# Shaping a helical minibinder against MUA-3

The starting design was a 78-residue minibinder whose three helices lay against the VWFA domain of MUA-3, a transmembrane cell adhesion receptor from Caenorhabditis elegans.

Target: DLVFLIDGSGSIGSYVFKNEVLRFVREFVELFEIGRSKTRVGLIQYSDQIRHEFDLDQYGDRDSLLKGISETQYLTGLTRTGAAIQHMVQEGFSERRGARPQQSDIARVAIILTDGRSQDNVTGPADSARKLSINTFAIGVTDHVLASELESIAGSPNRWFYVDKFKDLDTRLRSMI

Starting binder: SLARDRSATLRGYSDEVRVYAGFLIVLGAAVIRQYRREGEVAPRELARFLKLRRILRARMPASVLRRLMRLVERAAAQ

Structure prediction before any mutation:
């Protein structure tokens, strides 16, 4: 079971939301076999509101899933990432929303895409997700994201992706090219 | 298809490794496309790709990682 939690706050901007956030979601899901017995995908958009764009059992094939992702409408609003994670923990992997039972040995993966300056605390909700064996990953979508927030969401330096420390990376990147 | 070839390459690997491989393919393809189009890549984008490669190199033999890198190149061509 794979759930995307996407930041639809006003700081993202409609261009970035459509052309980077939704594009990533579409390209990522194309790498999986989509089906009720294979990979199920759910999408939740958040800002100061939380909107379930579709549940895990809503799309059973690749083409309908990709269309559903593309039709997602940008919310705007404030950034309440902690509340969104808590909602995902409580509802996003519920059987009512098409998740397989926790005992079924089906992996639960959450990918949080954010520009990363939440107005609420993310640590507690992220800890709750890990306690329920939800594998959380975080992706920063702008230059302004706080790495500490991404790491709090992800719970490990290996589960978040974004680099804003140019000095250290510039030297290493040149040596690798 | 890329989905089928990724699944065959990663047979027996955990779901976490499969997710990292997905990130590698999508972000790596974007880096390669940018390089082909513009002759250069934003340092931030390259750093994300190299981090993913390092993570996967620690989790699999070099031969498996080379197969994944071929899938990255295929994704960039599409």
């Amino acid at each position: 079971d794979l759930v995307f939690l996407i930041d639809g706050s006003g700081s993202i901007g409609s261009y970035v939301f459509k052309n980077e956030v939704l594009r990533f979601v579409r390209e990522f899901v194309e790498l999986f076999e989509i089906g009720r017995s294979k990979t199920r995908v759910g999408l939740i958009q958040y800002s100061d509101q939380i909107r379930h764009e579709f549940d895990l059992d809503q799309y059973g094939d690749r083409d309908s899933l990709l269309k559903g992702i593309s039709e997602t409408q940008y919310l705007t609003g404030l950034t309440r990432t902690g509340a969104a994670i808590q909602h995902m923990v409580q509802e996003g992997f519920s059987e009512r929303r098409g998740a397989r039972p926790q005992q079924s040995d089906i992996a639960r993966v959450a990918i949080i895409l954010t520009d990363g300056r939440s107005q609420d605390n993310v640590t507690g909700p992220a800890d709750s997700a890990r306690k329920l064996s939800i594998n959380t990953f975080a992706i920063g979508v702008t230059d302004h994201v706080l790495a500490s927030e991404l790491e709090s969401i992800a719970g490990s330096p290996n589960r978040w992706f974004y680099v804003d420390k140019f000095k250290d990376l510039d030297t290493r990147l040149r040596s690798m090219i | 298809s890329l989905a089928r070839d990724r699944s065959a390459t990663l047979r027996g690997y955990s779901d976490e490794v499969r997710v990292y491989a997905g990130f590698l393919i999508v972000l790596g393809a974007a880096v390669i496309r940018q390089y082909r189009r513009e002759g250069e890549v934003a340092p931030r984008e390259l750093a994300r790709f190299l981090k993913l490669r390092r993570i996967l190199r620690a989790r699999m033999p070099a031969s498996v990682l080379r197969r994944l890198m071929r899938l990255v190149e295929r994704a960039a061509a599409q």

The binder's first helix rested on target Leu31 and Phe32. Its second laid Val19, Tyr20, Phe23 and Val26 across a hydrophobic patch rich in phenylalanines, and its third ran past target Phe161, Tyr162 and Val163. All structures and outcomes here were computed by a prediction model, and real binding may differ.

## 1. Leu27 to Ile

Changing Leu27 to Ile in the binder's second helix left predicted affinity about level. Leucine had rested against target Phe24, whereas isoleucine only grazed it, suggesting that close packing here was dispensable.

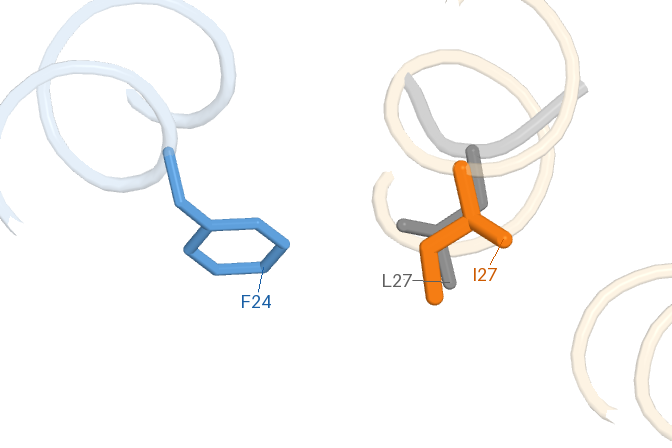
Leu27 to Ile beside target Phe24, with the old side chain gray, the new one orange and target residues blue. Throughout, dashed lines are the polar contacts of just the one model drawn; the text counts only contacts that most of the models share.

## 2. Pro43 to Ile

Pro43 to Ile, at the start of the third helix, made no appreciable difference to predicted binding. Neither residue held a steady target contact. Binder Leu46 and Leu50 lost their packing against target Leu173 and Met176, apparently at little cost.

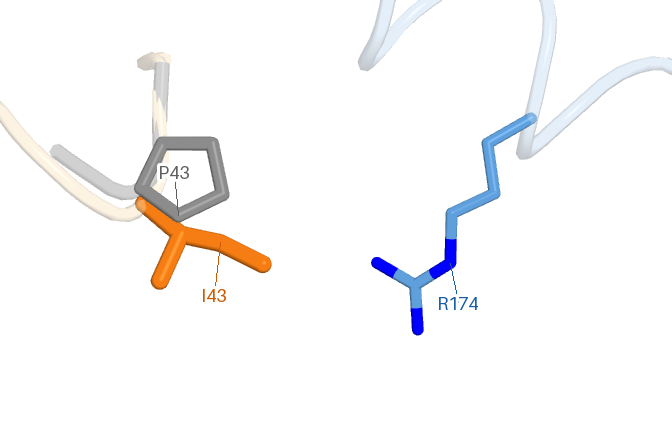
Pro43 to Ile near target Arg174, with the old binder overlaid on the new pose.

## 3. Val19 to Ala

Val19 to Ala, in the second helix, was predicted to impair binding. Valine had nestled against target Val109 and Phe137. The model could not place the variant reliably, so we can only infer that alanine left this hydrophobic spot underfilled.

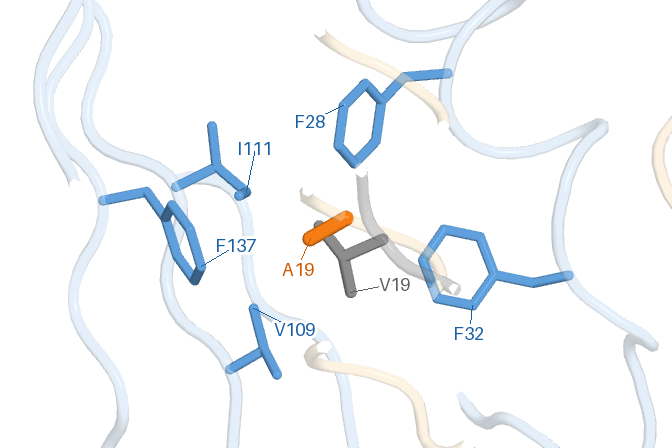
Val19 to Ala among target Phe28, Val109 and Phe137.

## 4. Arg33 to Val

With Arg33 changed to Val in the second helix, the design was less likely to bind, by the model. Arginine had formed a salt bridge with target Glu27, despite the like charge of target Arg23 nearby. The variant's placement was uncertain, but that attraction may have outweighed the repulsion.

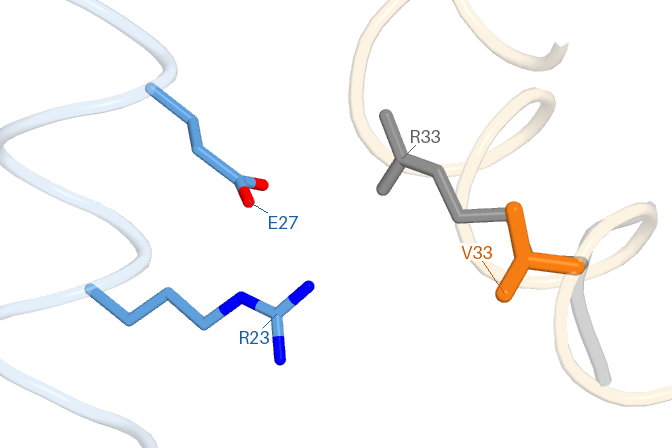
Arg33 to Val near target Arg23 and Glu27, overlaid on the earlier pose.

## 5. Asp15 to Ala

Asp15 to Ala, early in the second helix, brought a predicted gain and entered the parent sequence. Aspartate had pressed against target Ala107, while alanine only brushed Ala107 and Val109. Removing a charge beside nonpolar residues plausibly lowered the cost of shedding water. The first helix also added packing against target Leu31 and Phe32.

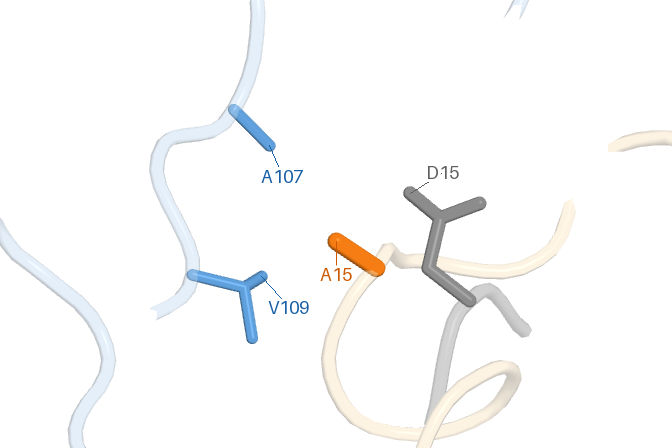
Asp15 to Ala beside target Ala107 and Val109.

## 6. Arg37 to Tyr

Predicted affinity held steady with Arg37 to Tyr, late in the second helix. Arginine had lacked a stable partner, while tyrosine reached target Leu169 and Leu173. The added contacts brought no evident benefit, and the edit was dropped.

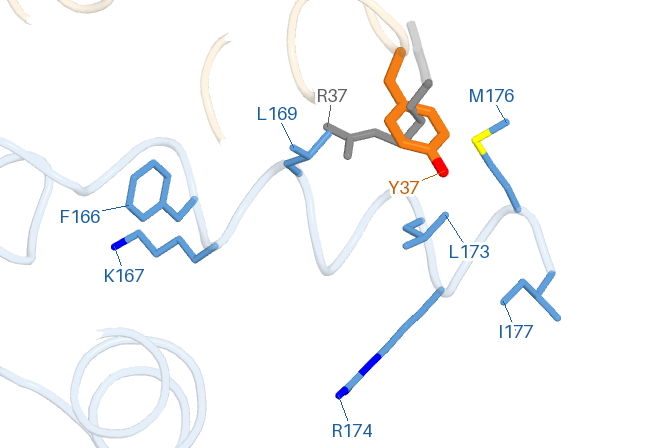
Arg37 to Tyr near target Leu169 and Leu173.

## 7. Phe23 to Ile and Arg44 to Leu

This variant paired Phe23 to Ile in the second helix with Arg44 to Leu in the third, and predicted binding stayed much the same. Of the target residues phenylalanine had covered, isoleucine kept Phe28 and Phe161 but lost Phe24, Ile111, Phe137 and Ile139. Leucine gave up a salt bridge to target Asp143. The contacts did not explain this tolerance, and neither edit was kept.

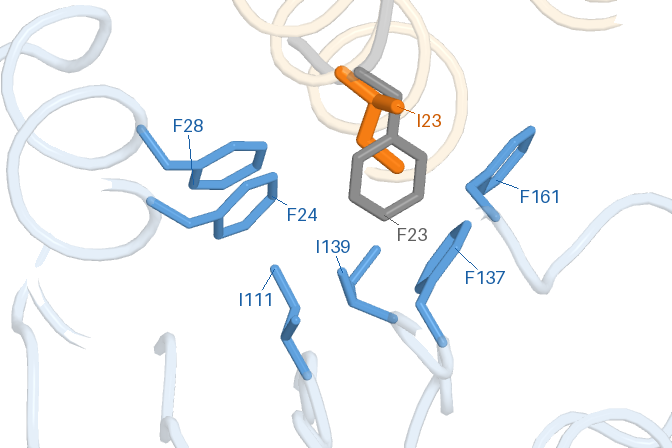
Phe23 to Ile among target Phe24, Phe28, Phe137 and Phe161.

## 8. Arg48 to Asn and Ile55 to Ala

Together, Arg48 to Asn and Ile55 to Ala in the third helix gave neither a predicted gain nor a loss. Asparagine preserved arginine's packing on target Phe161 and Tyr162 and its hydrogen bond to the Tyr162 backbone. Alanine lost isoleucine's contacts with target Asn158 and Phe161. The parent sequence stood.

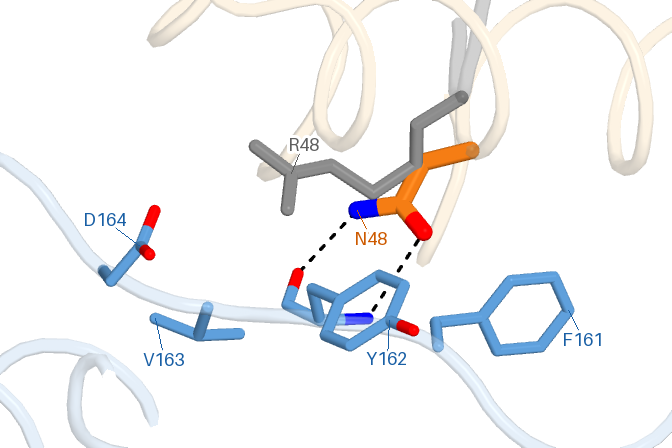
Arg48 to Asn beside target Phe161 and Tyr162.

## 9. Leu2 to Phe

Leu2 to Phe, in the first helix, was about neutral for predicted binding and was set aside. Both side chains leaned on target Leu31, so the ring seemed to offer nothing extra.

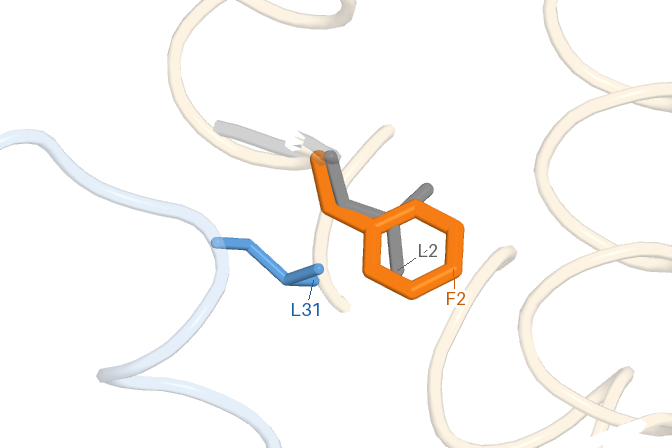
Leu2 to Phe beside target Leu31, with the old binder overlaid on the new pose.

## 10. Arg6 to Tyr

One turn along, Arg6 to Tyr left predicted affinity similar and was not retained. Tyrosine still touched target Leu31 and Phe32 but lacked arginine's hydrogen bond to the Leu31 backbone, which therefore looked expendable.

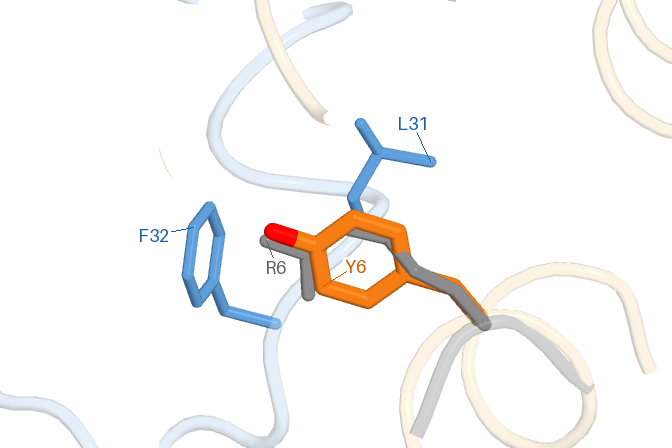
Arg6 to Tyr beside target Leu31 and Phe32, with the old binder overlaid on the new pose.

## 11. Arg48 to Ser

With Arg48 to Ser, predicted affinity increased, and the edit was carried forward. Serine kept the contact with target Phe161 and the hydrogen bond to the Tyr162 backbone. Binder Leu27 now reached target Val163, and binder Arg44 bonded to the backbone of target Asp143. Perhaps serine, smaller even than asparagine, let the third helix settle better.

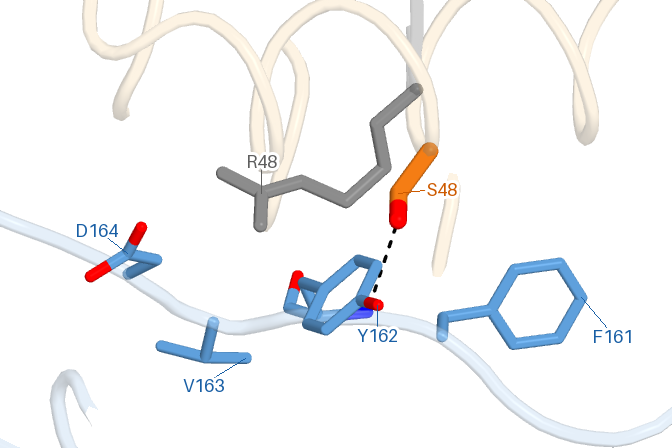
Arg48 to Ser beside target Phe161, Tyr162 and Val163.

## 12. Glu45 to Lys

Glu45 to Lys, in the third helix, scarcely changed predicted binding and was not adopted. Both residues merely skimmed target Tyr162, Val163 and Asp164, with lysine also grazing Lys165. Reversing the charge was apparently not enough.

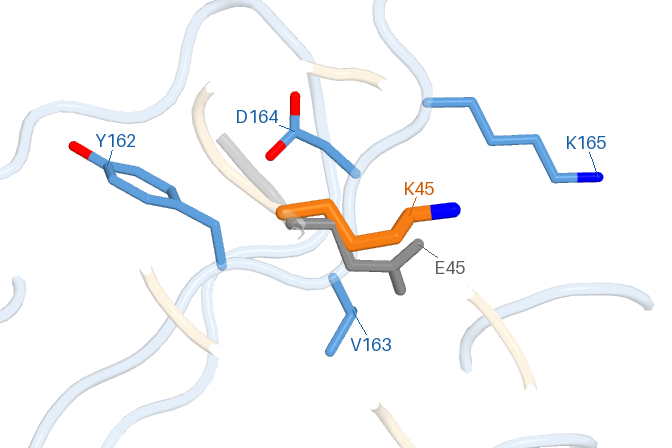
Glu45 to Lys along target Tyr162 through Lys165.

## 13. Arg6 to Leu and Glu45 to Arg

Combining Arg6 to Leu with Glu45 to Arg was predicted to improve binding, and both joined the parent sequence. Leucine kept only the packing on target Leu31. Arg45 lay against target Val163 and Lys165 and hydrogen-bonded to the Val163 backbone, where glutamate had made little contact. Binder Gln34 gained a hydrogen bond to the backbone of target Lys165, and binder Glu40 a salt bridge to target Lys167. This network may have helped, but neither edit was tested alone.

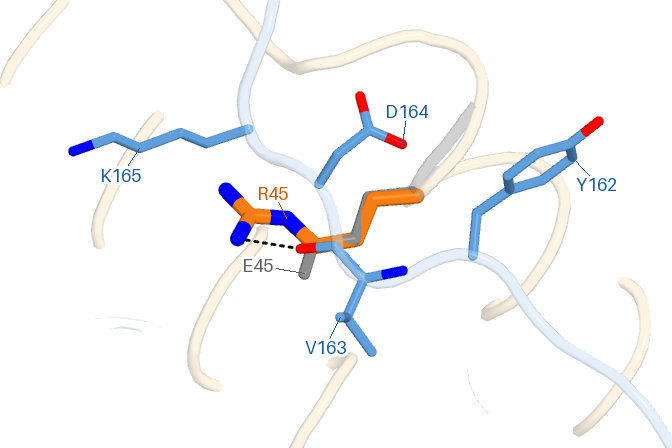
Glu45 to Arg along target Tyr162 through Lys165.

## 14. Arg44 to Tyr

Arg44 to Tyr produced a predicted loss. Arginine had hydrogen-bonded to the backbone of target Thr142 and Asp143 and paired with target Asp164. Tyrosine retained only the packing on target Tyr162, and binder Leu6, Leu27 and Arg45 also lost contacts. The missing polar bonds probably mattered here, although leucine had been tolerated in an earlier double variant.

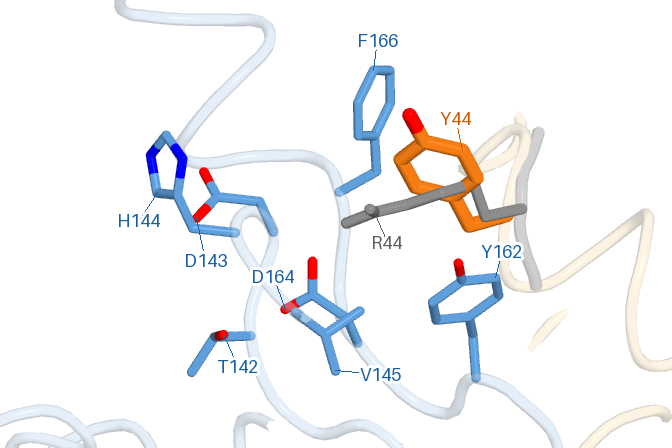
Arg44 to Tyr among target Thr142, Asp143, Tyr162 and Asp164.

## 15. Val19 to Leu

When Val19 was changed to Leu, predicted affinity decreased. Leucine kept target Val109 and Phe137 and added Phe28, but binder Leu6 and Arg45 lost packing on target Leu31 and Val163. The longer side chain may have nudged the binder out of its seat.

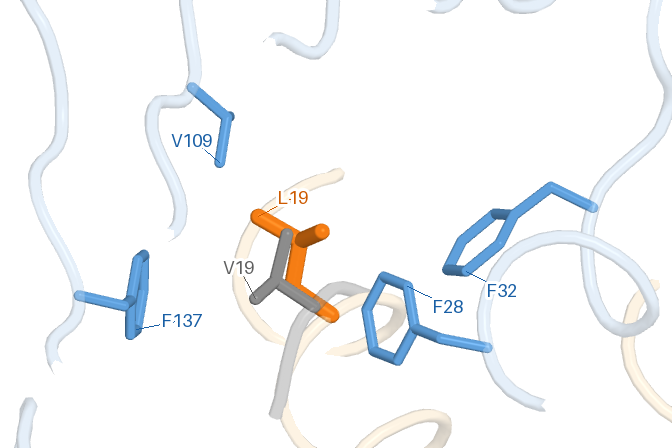
Val19 to Leu among target Phe28, Phe32, Val109 and Phe137.

## What this target wants from a binder

The best design came from variant 13 and carried Arg6 to Leu, Asp15 to Ala, Glu45 to Arg and Arg48 to Ser. By the model, it was far more likely to bind than the start.

Final binder: SLARDLSATLRGYSAEVRVYAGFLIVLGAAVIRQYRREGEVAPRRLASFLKLRRILRARMPASVLRRLMRLVERAAAQ

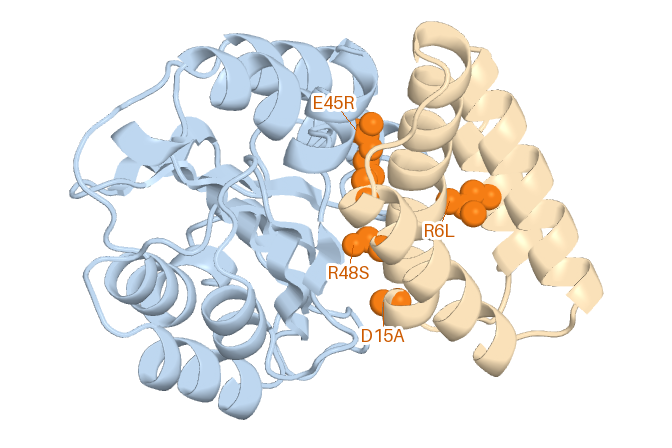
The final complex, with the target pale blue, the binder pale orange and side chains that differ from the start as orange spheres.

The predictions favored a hydrophobic second helix, with binder Val19, Tyr20, Phe23 and Val26 covering the target's aromatic patch. Size seemed critical at position 19, where valine beat both alanine and leucine, while position 15 did better with alanine than with aspartate. The first helix accepted varied side chains against target Leu31.

Around that core, the model favored binder Arg33 facing target Glu27, a small serine at position 48, and arginines at 44 and 45 reaching the target's backbone, the latter supported only alongside Leu6. It argued against resizing Val19, trading Arg33 for valine or Arg44 for tyrosine, and assuming that added contacts alone would improve a design.